Target, C repressor: MLTTRCAPDTSLRFMSDGVTSIHKGRQPKRPHYVREWAEQRGMRAVDLAIELDVDKSVVSRWFSGSTPSEESQAKLAAFFGCEPESLFRHPDDDWLAKFFKDRERDEVERIKSTLETAFPRKAVGQTGS

Starting minibinder: SSEEEEFLKELIEIVEELAEDYKGDPELVKLFEEFKKAKNSEDKRRAAIKVFRFIDEYIEENQ

Folding the sequences together gives this model.
């Protein structure tokens, strides 16, 4: 008759909107962004398959959510010019993370300040007023 | 990192202020519209990053 909830697990940041502790022998696959990485380059599944020298069906399965093997992750990362772990971040997020690695804090703040001042609400053509 | 998170918070605040009535560069207008249409915090975050990237590229071109 005493019902006690399991202690909340703080490690469920990945799925913030619907925590469930029930796994029926099937777990959600780690989301990846191979499709988005390819789309950023204007590539369809067939185009990527050609570049990687793999069957198009393999790429189509990745685009449908299948997780690439470790070997395939290495090939994809080499092609996209990123790390295998980058494939599990959206390209925009990965870009920002690398931007911070490559730039000093002062440069980042200057760009932010530029946004506030160089793009005023009324200006077309961006001529400083 | 925590610097990135602080930056994104500030960036989103700036974009939120500018998006209401910005009427300049057509490409930037599109990005601000994307920000305003965002239904959740993740989509707002991505739109704000796109705005920031646009500005970075604009500065690098420095016409």
């Amino acid at each position: 008759m005493l019902t006690t909830r399991c202690a909340p697990d703080t490690s469920l940041r990945f799925m913030s909107d619907g925590v469930t502790s029930i796994h029926k022998g099937r777990q959600p696959k780690r989301p990846h962004y191979v499709r988005e990485w390819a789309e950023q380059r204007g590539m369809r599944a067939v185009d990527l398959a050609i570049e990687l020298d793999v069957d198009k069906s393999v790429v189509s399965r990745w685009f449908s959510g299948s997780t690439p093997s470790e070997e395939s992750q290495a090939k994809l990362a080499a092609f996209f010019g990123c790390e295998p772990e980058s494939l599990f971040r959206h390209p925009d997020d990965d870009w920002l993370a690398k931007f911070f690695k490559d730039r000093e804090r002062d440069e980042v703040e200057r760009i932010k300040s530029t946004l506030e001042t160089a793009f005023p609400r009324k200006a077309v053509g961006q001529t400083g007023s | 990192s925590s610097e990135e998170e602080e930056f994104l918070k500030e960036l989103i605040e700036i974009v939120e202020e500018l998006a209401e009535d910005y009427k300049g560069d057509p490409e930037l207008v599109k990005l601000f519209e994307e920000f305003k249409k965002a239904k959740n915090s993740e989509d707002k975050r991505r739109a704000a990053i796109k705005v920031f990237r646009f500005i970075d590229e604009y500065i690098e071109e420095n016409q």

All structures and effects described here were predicted by computation, and none rests on a binding measurement.

## Step 1: Leu28Glu + Lys50Ile

Binder Leu28, in helix 2, rested on the target's Phe119, and Lys50, in helix 3, lay against the target's Asp92. The predicted effect of Leu28Glu + Lys50Ile was weaker binding, and the starting design was retained. No reliable bound structure emerged. A carboxylate beside an aromatic ring and a hydrocarbon beside an acid were both plausible mismatches, but their effects could not be separated.

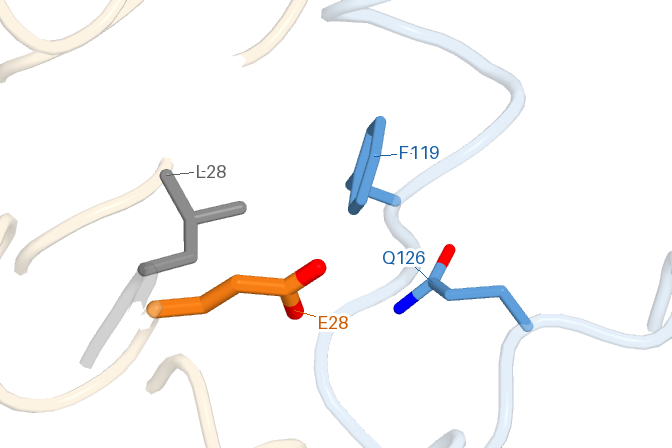
Leu28Glu overlaid on the earlier pose near target Phe119 and Gln126, with the old side chain gray, the new one orange and target residues blue. Here and below, any dashes link polar atoms that lie close in one sampled model; the text counts only contacts that most of the models share.

## Step 2: Leu28Met + Tyr58Phe

Leu28 and Tyr58, the latter in binder helix 3, both touched the target's Phe119. Leu28Met + Tyr58Phe appeared to have little effect on predicted binding and was not kept. Met28 still reached Phe119, while Phe58 had no stable partner and binder Lys50 left target Asp92. Another nonpolar side chain seemed acceptable at position 28.

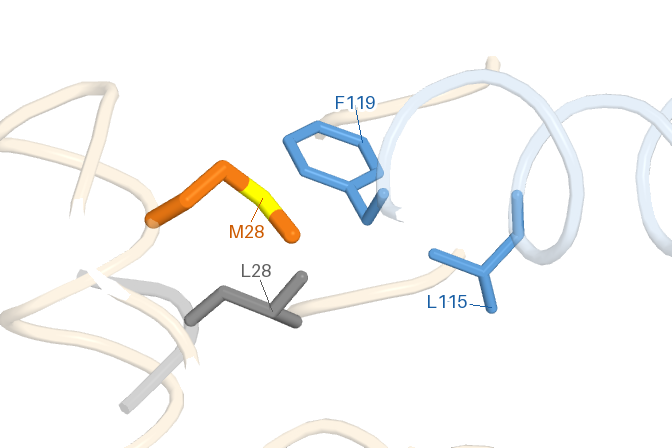
Leu28Met beside target Leu115 and Phe119.

## Step 3: Glu4Met + Asp56Phe

Binder Glu4, in helix 1, lay on the target's Ala97 and Phe100. Asp56, in helix 3, sat against target Trp95, Phe99 and Ile111 and formed a salt bridge with Arg103. With Glu4Met + Asp56Phe, the binder was predicted to bind far better, and this became the best design so far.

Met4 kept the old contacts and added target Leu96. Phe56 touched the same residues as the aspartate, packing against Arg103 in place of the salt bridge. Both acids had occupied largely hydrophobic surroundings, where shedding water is costly for a charge. Nonpolar replacements probably relieved that cost, though neither was tested alone.

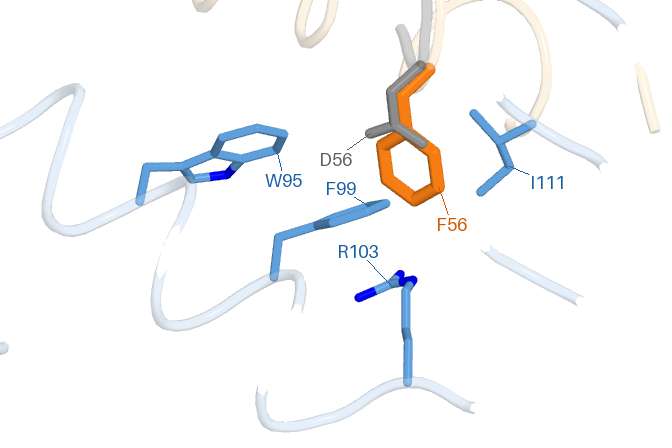
Asp56Phe among target Trp95, Phe99, Arg103 and Ile111.

## Step 4: Leu18Trp + Ile49Lys

Leu18, in binder helix 1, touched the target's Phe119, while Ile49, in helix 3, sat against target Asp92, Trp95 and Leu96. When Leu18Trp + Ile49Lys was introduced, predicted binding declined sharply, and the pair was dropped. The complex could not be modelled with confidence. Tryptophan may have been too bulky, or lysine may have carried charge into a partly hydrophobic site.

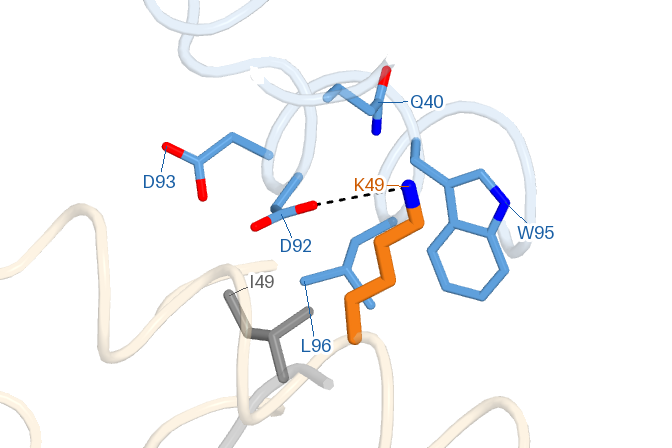
Ile49Lys near target Asp92, Asp93, Trp95 and Leu96.

## Step 5: Lys50Arg

Binder Lys50 lay against the target's Asp92 without a salt bridge. The binder carrying Lys50Arg outperformed the best design so far in predicted binding and replaced it. Arg50 kept the packing and added a salt bridge to Asp92. The charge was unchanged, so the gain probably came from arginine's longer reach and its broad guanidinium group, which pairs well with a carboxylate.

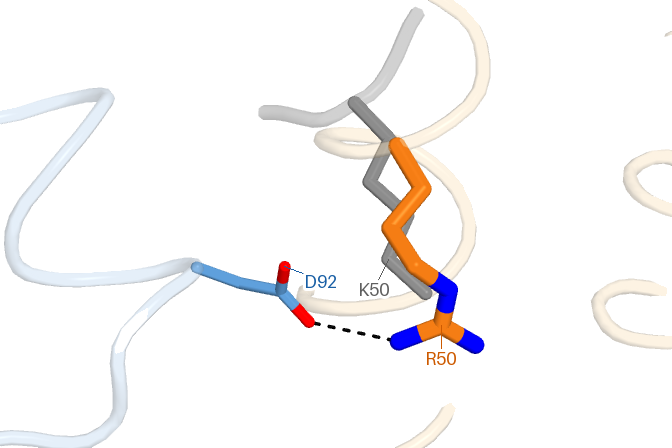
Lys50Arg beside target Asp92.

## Step 6: Met4Ile + Phe7Tyr + Glu10Gln

In binder helix 1, Met4 covered the target's Leu96, Ala97 and Phe100, and Phe7 touched target Phe100 and Lys112. Glu10 had no persistent contact in this model. The predicted effect of Met4Ile + Phe7Tyr + Glu10Gln was much weaker binding, so the changes were discarded.

Ile4 reached only Phe100. Tyr7 kept the old contacts and added target Val108, and Gln10 hydrogen-bonded to Lys112. The shorter reach of isoleucine or a poorly accommodated tyrosine hydroxyl might have outweighed these additions, but no single change could be blamed.

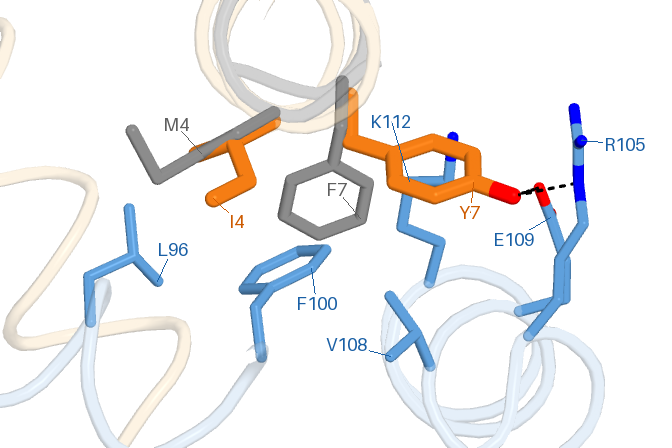
Phe7Tyr and Met4Ile near target Leu96, Phe100, Val108 and Lys112, with the old binder overlaid on the new pose.

## Step 7: Glu3Met + Arg46His + Ile59Met

Binder Glu3, in helix 1, formed a salt bridge with the target's Arg105. In helix 3, Arg46 touched target His90, Asp92 and Asp93, pairing with the last, while Ile59 had no stable partner. Glu3Met + Arg46His + Ile59Met appeared to improve predicted binding and gave the new best design so far.

Met3 packed against target Phe100, Arg105 and Val108. His46 stayed on His90 and Asp92 and hydrogen-bonded to Asp93, and Met59 reached target Thr114. Broader packing may have more than repaid the lost salt bridges, although the credit belonged to the set as a whole.

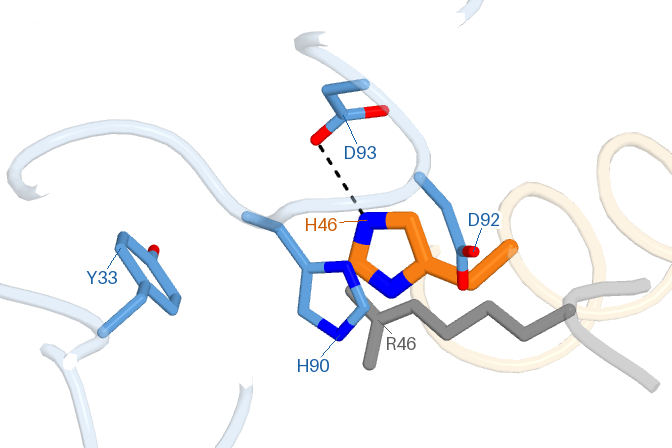
Arg46His near target Tyr33, His90, Asp92 and Asp93.

## Step 8: Glu10Asp

Binder Glu10 now formed a salt bridge with the target's Lys112. With Glu10Asp, the binder was predicted to bind about equally well, and glutamate stayed. Asp10 preserved the bridge, probably because the flexible lysine could accommodate a shorter partner.

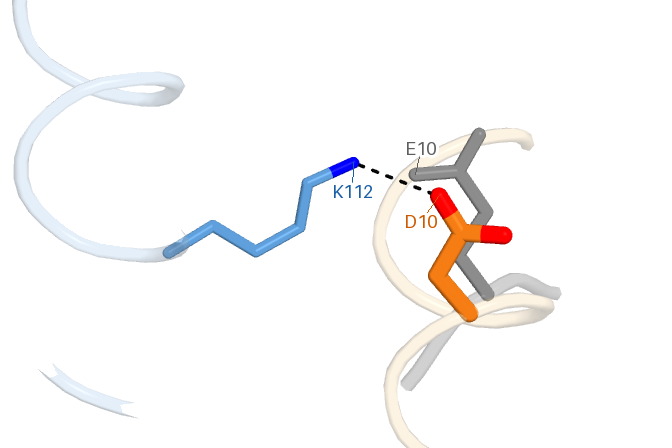
Glu10Asp beside target Lys112.

## Step 9: Lys9Gly

Lys9, in binder helix 1, made no lasting contact with the target. When Lys9Gly was introduced, modelled binding held steady, and the change was not adopted. Gly9 also stayed clear of the target. Glycine tends to destabilize helices, but no such cost was evident here.

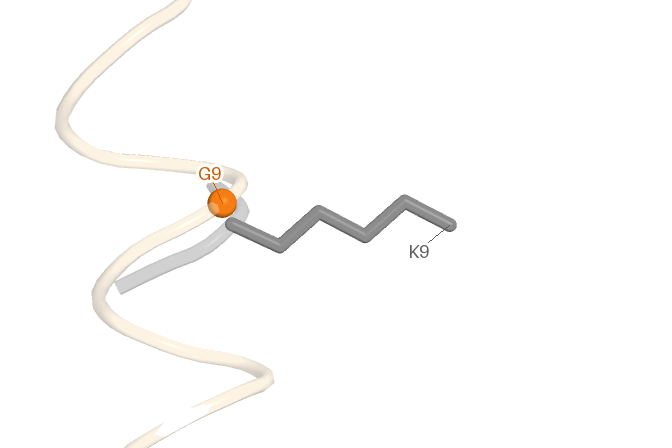
Lys9Gly, with no target residue close enough to draw.

## Step 10: Glu6Arg + Phe7Leu

Glu6, in binder helix 1, paired with the target's Arg105, and Phe7 lay on target Phe100 and Lys112. The variant carrying Glu6Arg + Phe7Leu fell short of the best design so far in predicted binding and was set aside.

Arg6 put a positive charge next to Arg105. Leu7 kept the same partners, but binder Met3 lost target Phe100, Phe56 lost target Trp95, and Asp21 lost its salt bridge to target Lys122. Charge repulsion, the smaller side chain at position 7, or both may have unsettled the interface.

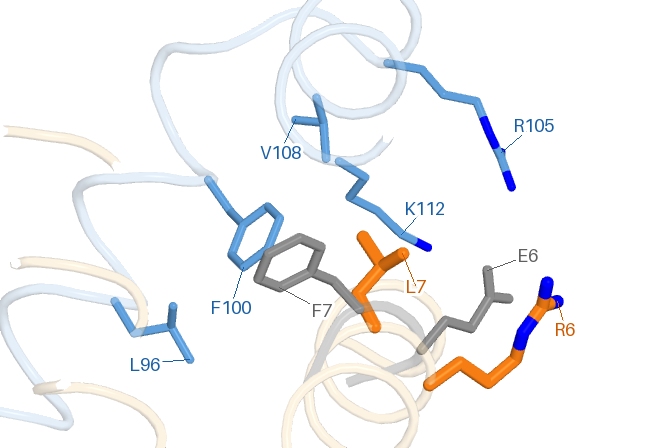
Phe7Leu and Glu6Arg near target Phe100, Arg105 and Lys112.

## Step 11: Glu10Asp + Glu17Asn + Leu18Ile

Along binder helix 1, Glu10 paired with the target's Lys112, Glu17 paired with its Arg121, and Leu18 touched its Phe119. Glu10Asp + Glu17Asn + Leu18Ile was predicted to leave binding neither stronger nor weaker, and was not kept. Asp10 and Ile18 retained their partners, whereas Asn17 only grazed Arg121 and the bridge from binder Asp21 to target Lys122 disappeared. The ion pairs with this target loop seemed to contribute little.

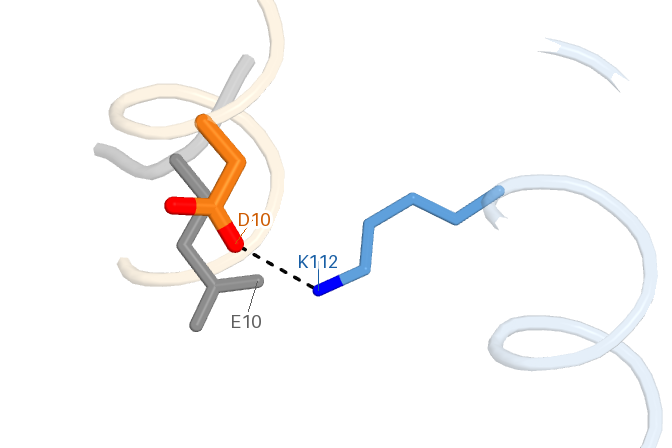
Glu10Asp next to target Lys112.

## Step 12: Glu61Arg

Glu61, near the end of binder helix 3, had no consistent target contact. Glu61Arg appeared to make no real difference to computed binding and was not carried forward. Arg61 found no partner either, which probably explained why the charge reversal was tolerated.

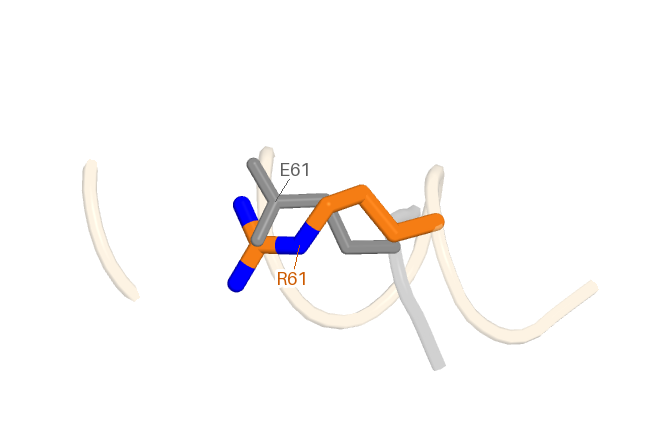
Glu61Arg, with no target residue within drawing range.

## Step 13: Ile12Tyr

Ile12, in binder helix 1, did not steadily engage the target. With Ile12Tyr, the binder was expected to bind about as well as before, so isoleucine remained. Tyr12 also stayed off the interface. Binder Ile14 gained a contact with target Leu115, without evident benefit.

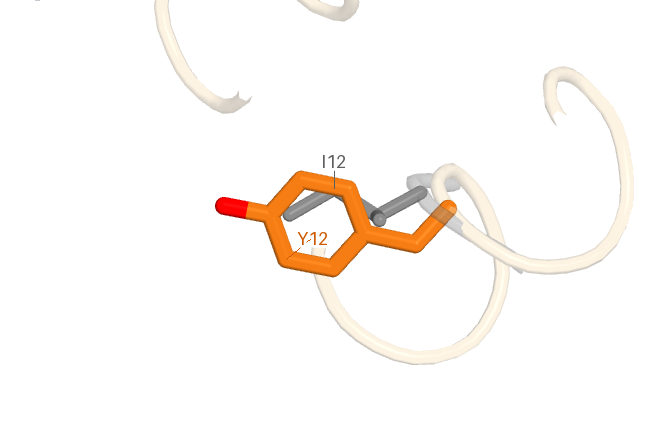
Ile12Tyr, with no target residue near enough to show.

## Step 14: Phe52Leu

Phe52, in binder helix 3, nestled among the target's Trp95, Leu96, Phe99 and Ile111. When Phe52Leu was introduced, predicted binding declined, and phenylalanine was retained. Leu52 reached only Trp95 and Phe99, and binder Phe56 lost Trp95 and Ile111. Hydrophobicity alone seemed insufficient: the larger ring probably filled the site and helped seat its neighbour.

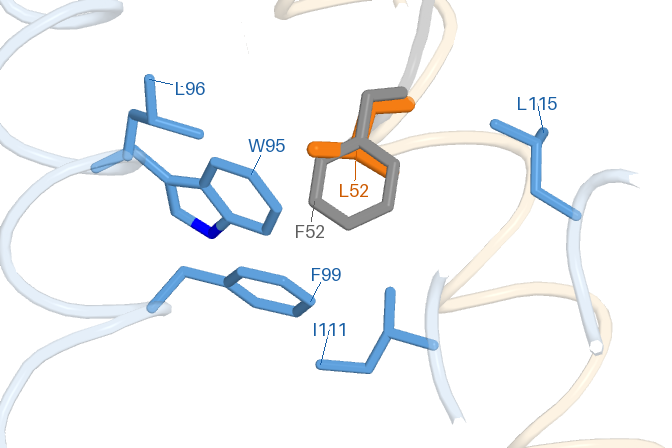
Phe52Leu among target Trp95, Leu96, Phe99, Ile111 and Leu115.

## Step 15: Phe7Lys

Binder Phe7 rested against the target's Phe100 and Lys112. The binder carrying Phe7Lys fell far below the best design so far in predicted binding and was rejected.

Lys7 left those partners, touching target Val108 and forming a salt bridge with Glu109. Binder Met3, Phe56 and Asp21 lost the same contacts as in step 10, although Met59 gained target Ile111. The new ion pair apparently could not replace aromatic packing. This isolated change also made position 7 a plausible contributor to the losses in steps 6 and 10.

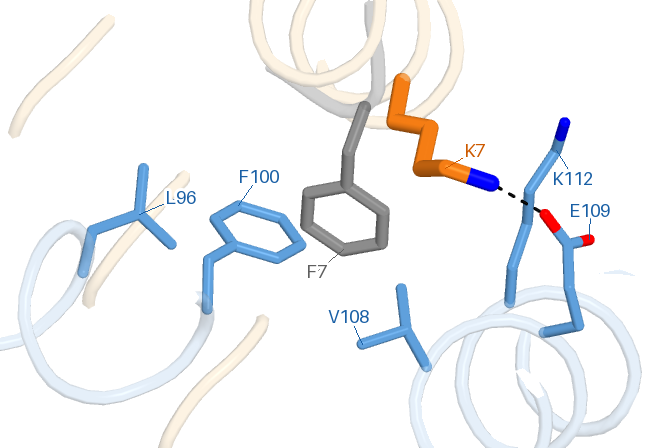
Phe7Lys near target Phe100, Val108, Glu109 and Lys112.

## Step 16: Lys9Gly + Glu17Asn

Binder Lys9 had no stable target partner, while Glu17 packed and paired with the target's Arg121. The computed effect of Lys9Gly + Glu17Asn was essentially unchanged binding, and the pair was not adopted. Neither new residue held a target contact, and binder Asp21 again lost target Lys122. As in step 11, these peripheral salt bridges seemed dispensable, perhaps because water competes well for exposed charges.

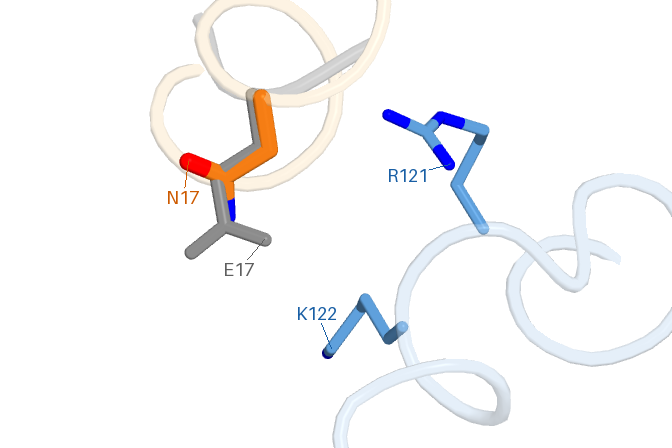
Glu17Asn near target Arg121 and Lys122.

## The resulting design

The best design overall came from step 7 and carried Glu3Met + Glu4Met + Arg46His + Lys50Arg + Asp56Phe + Ile59Met. It had a confidently modelled interface and was predicted to bind far better than the starting design.

Final sequence: SSMMEEFLKELIEIVEELAEDYKGDPELVKLFEEFKKAKNSEDKRHAAIRVFRFIFEYMEENQ

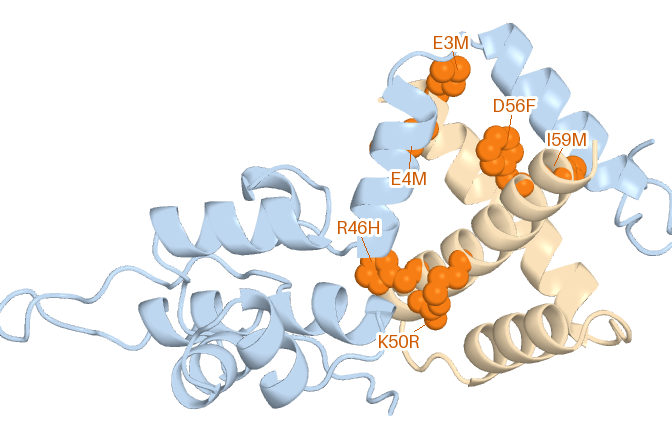
The final complex, with the target pale blue, the binder pale orange and side chains that differ from the start shown as orange spheres.

## What the target wants

The predictions favored nonpolar coverage of the target's helical surface at Trp95, Leu96, Phe99, Phe100 and Ile111. Phenylalanine at binder positions 7 and 52 had the most direct support. Met4 and Phe56 were supported as a pair, and Met3, His46 and Met59 as a set. Ile49 completed this patch, while Leu18 and Leu28 covered target Phe119 and tolerated isoleucine and methionine, respectively, in combined changes.

Around that core, the models favored Arg50 against target Asp92 and accepted either acid at position 10 against target Lys112. Binder positions 9, 12, 17 and 61 tolerated the replacements tried.

The clearest things to avoid, by prediction, were lysine at binder position 7 and a smaller side chain at 52. Charge at 28 or 49, tryptophan at 18, isoleucine at 4 or 50, tyrosine or leucine at 7, and arginine at 6 facing target Arg105 were also suspect, though each was tested only alongside other changes.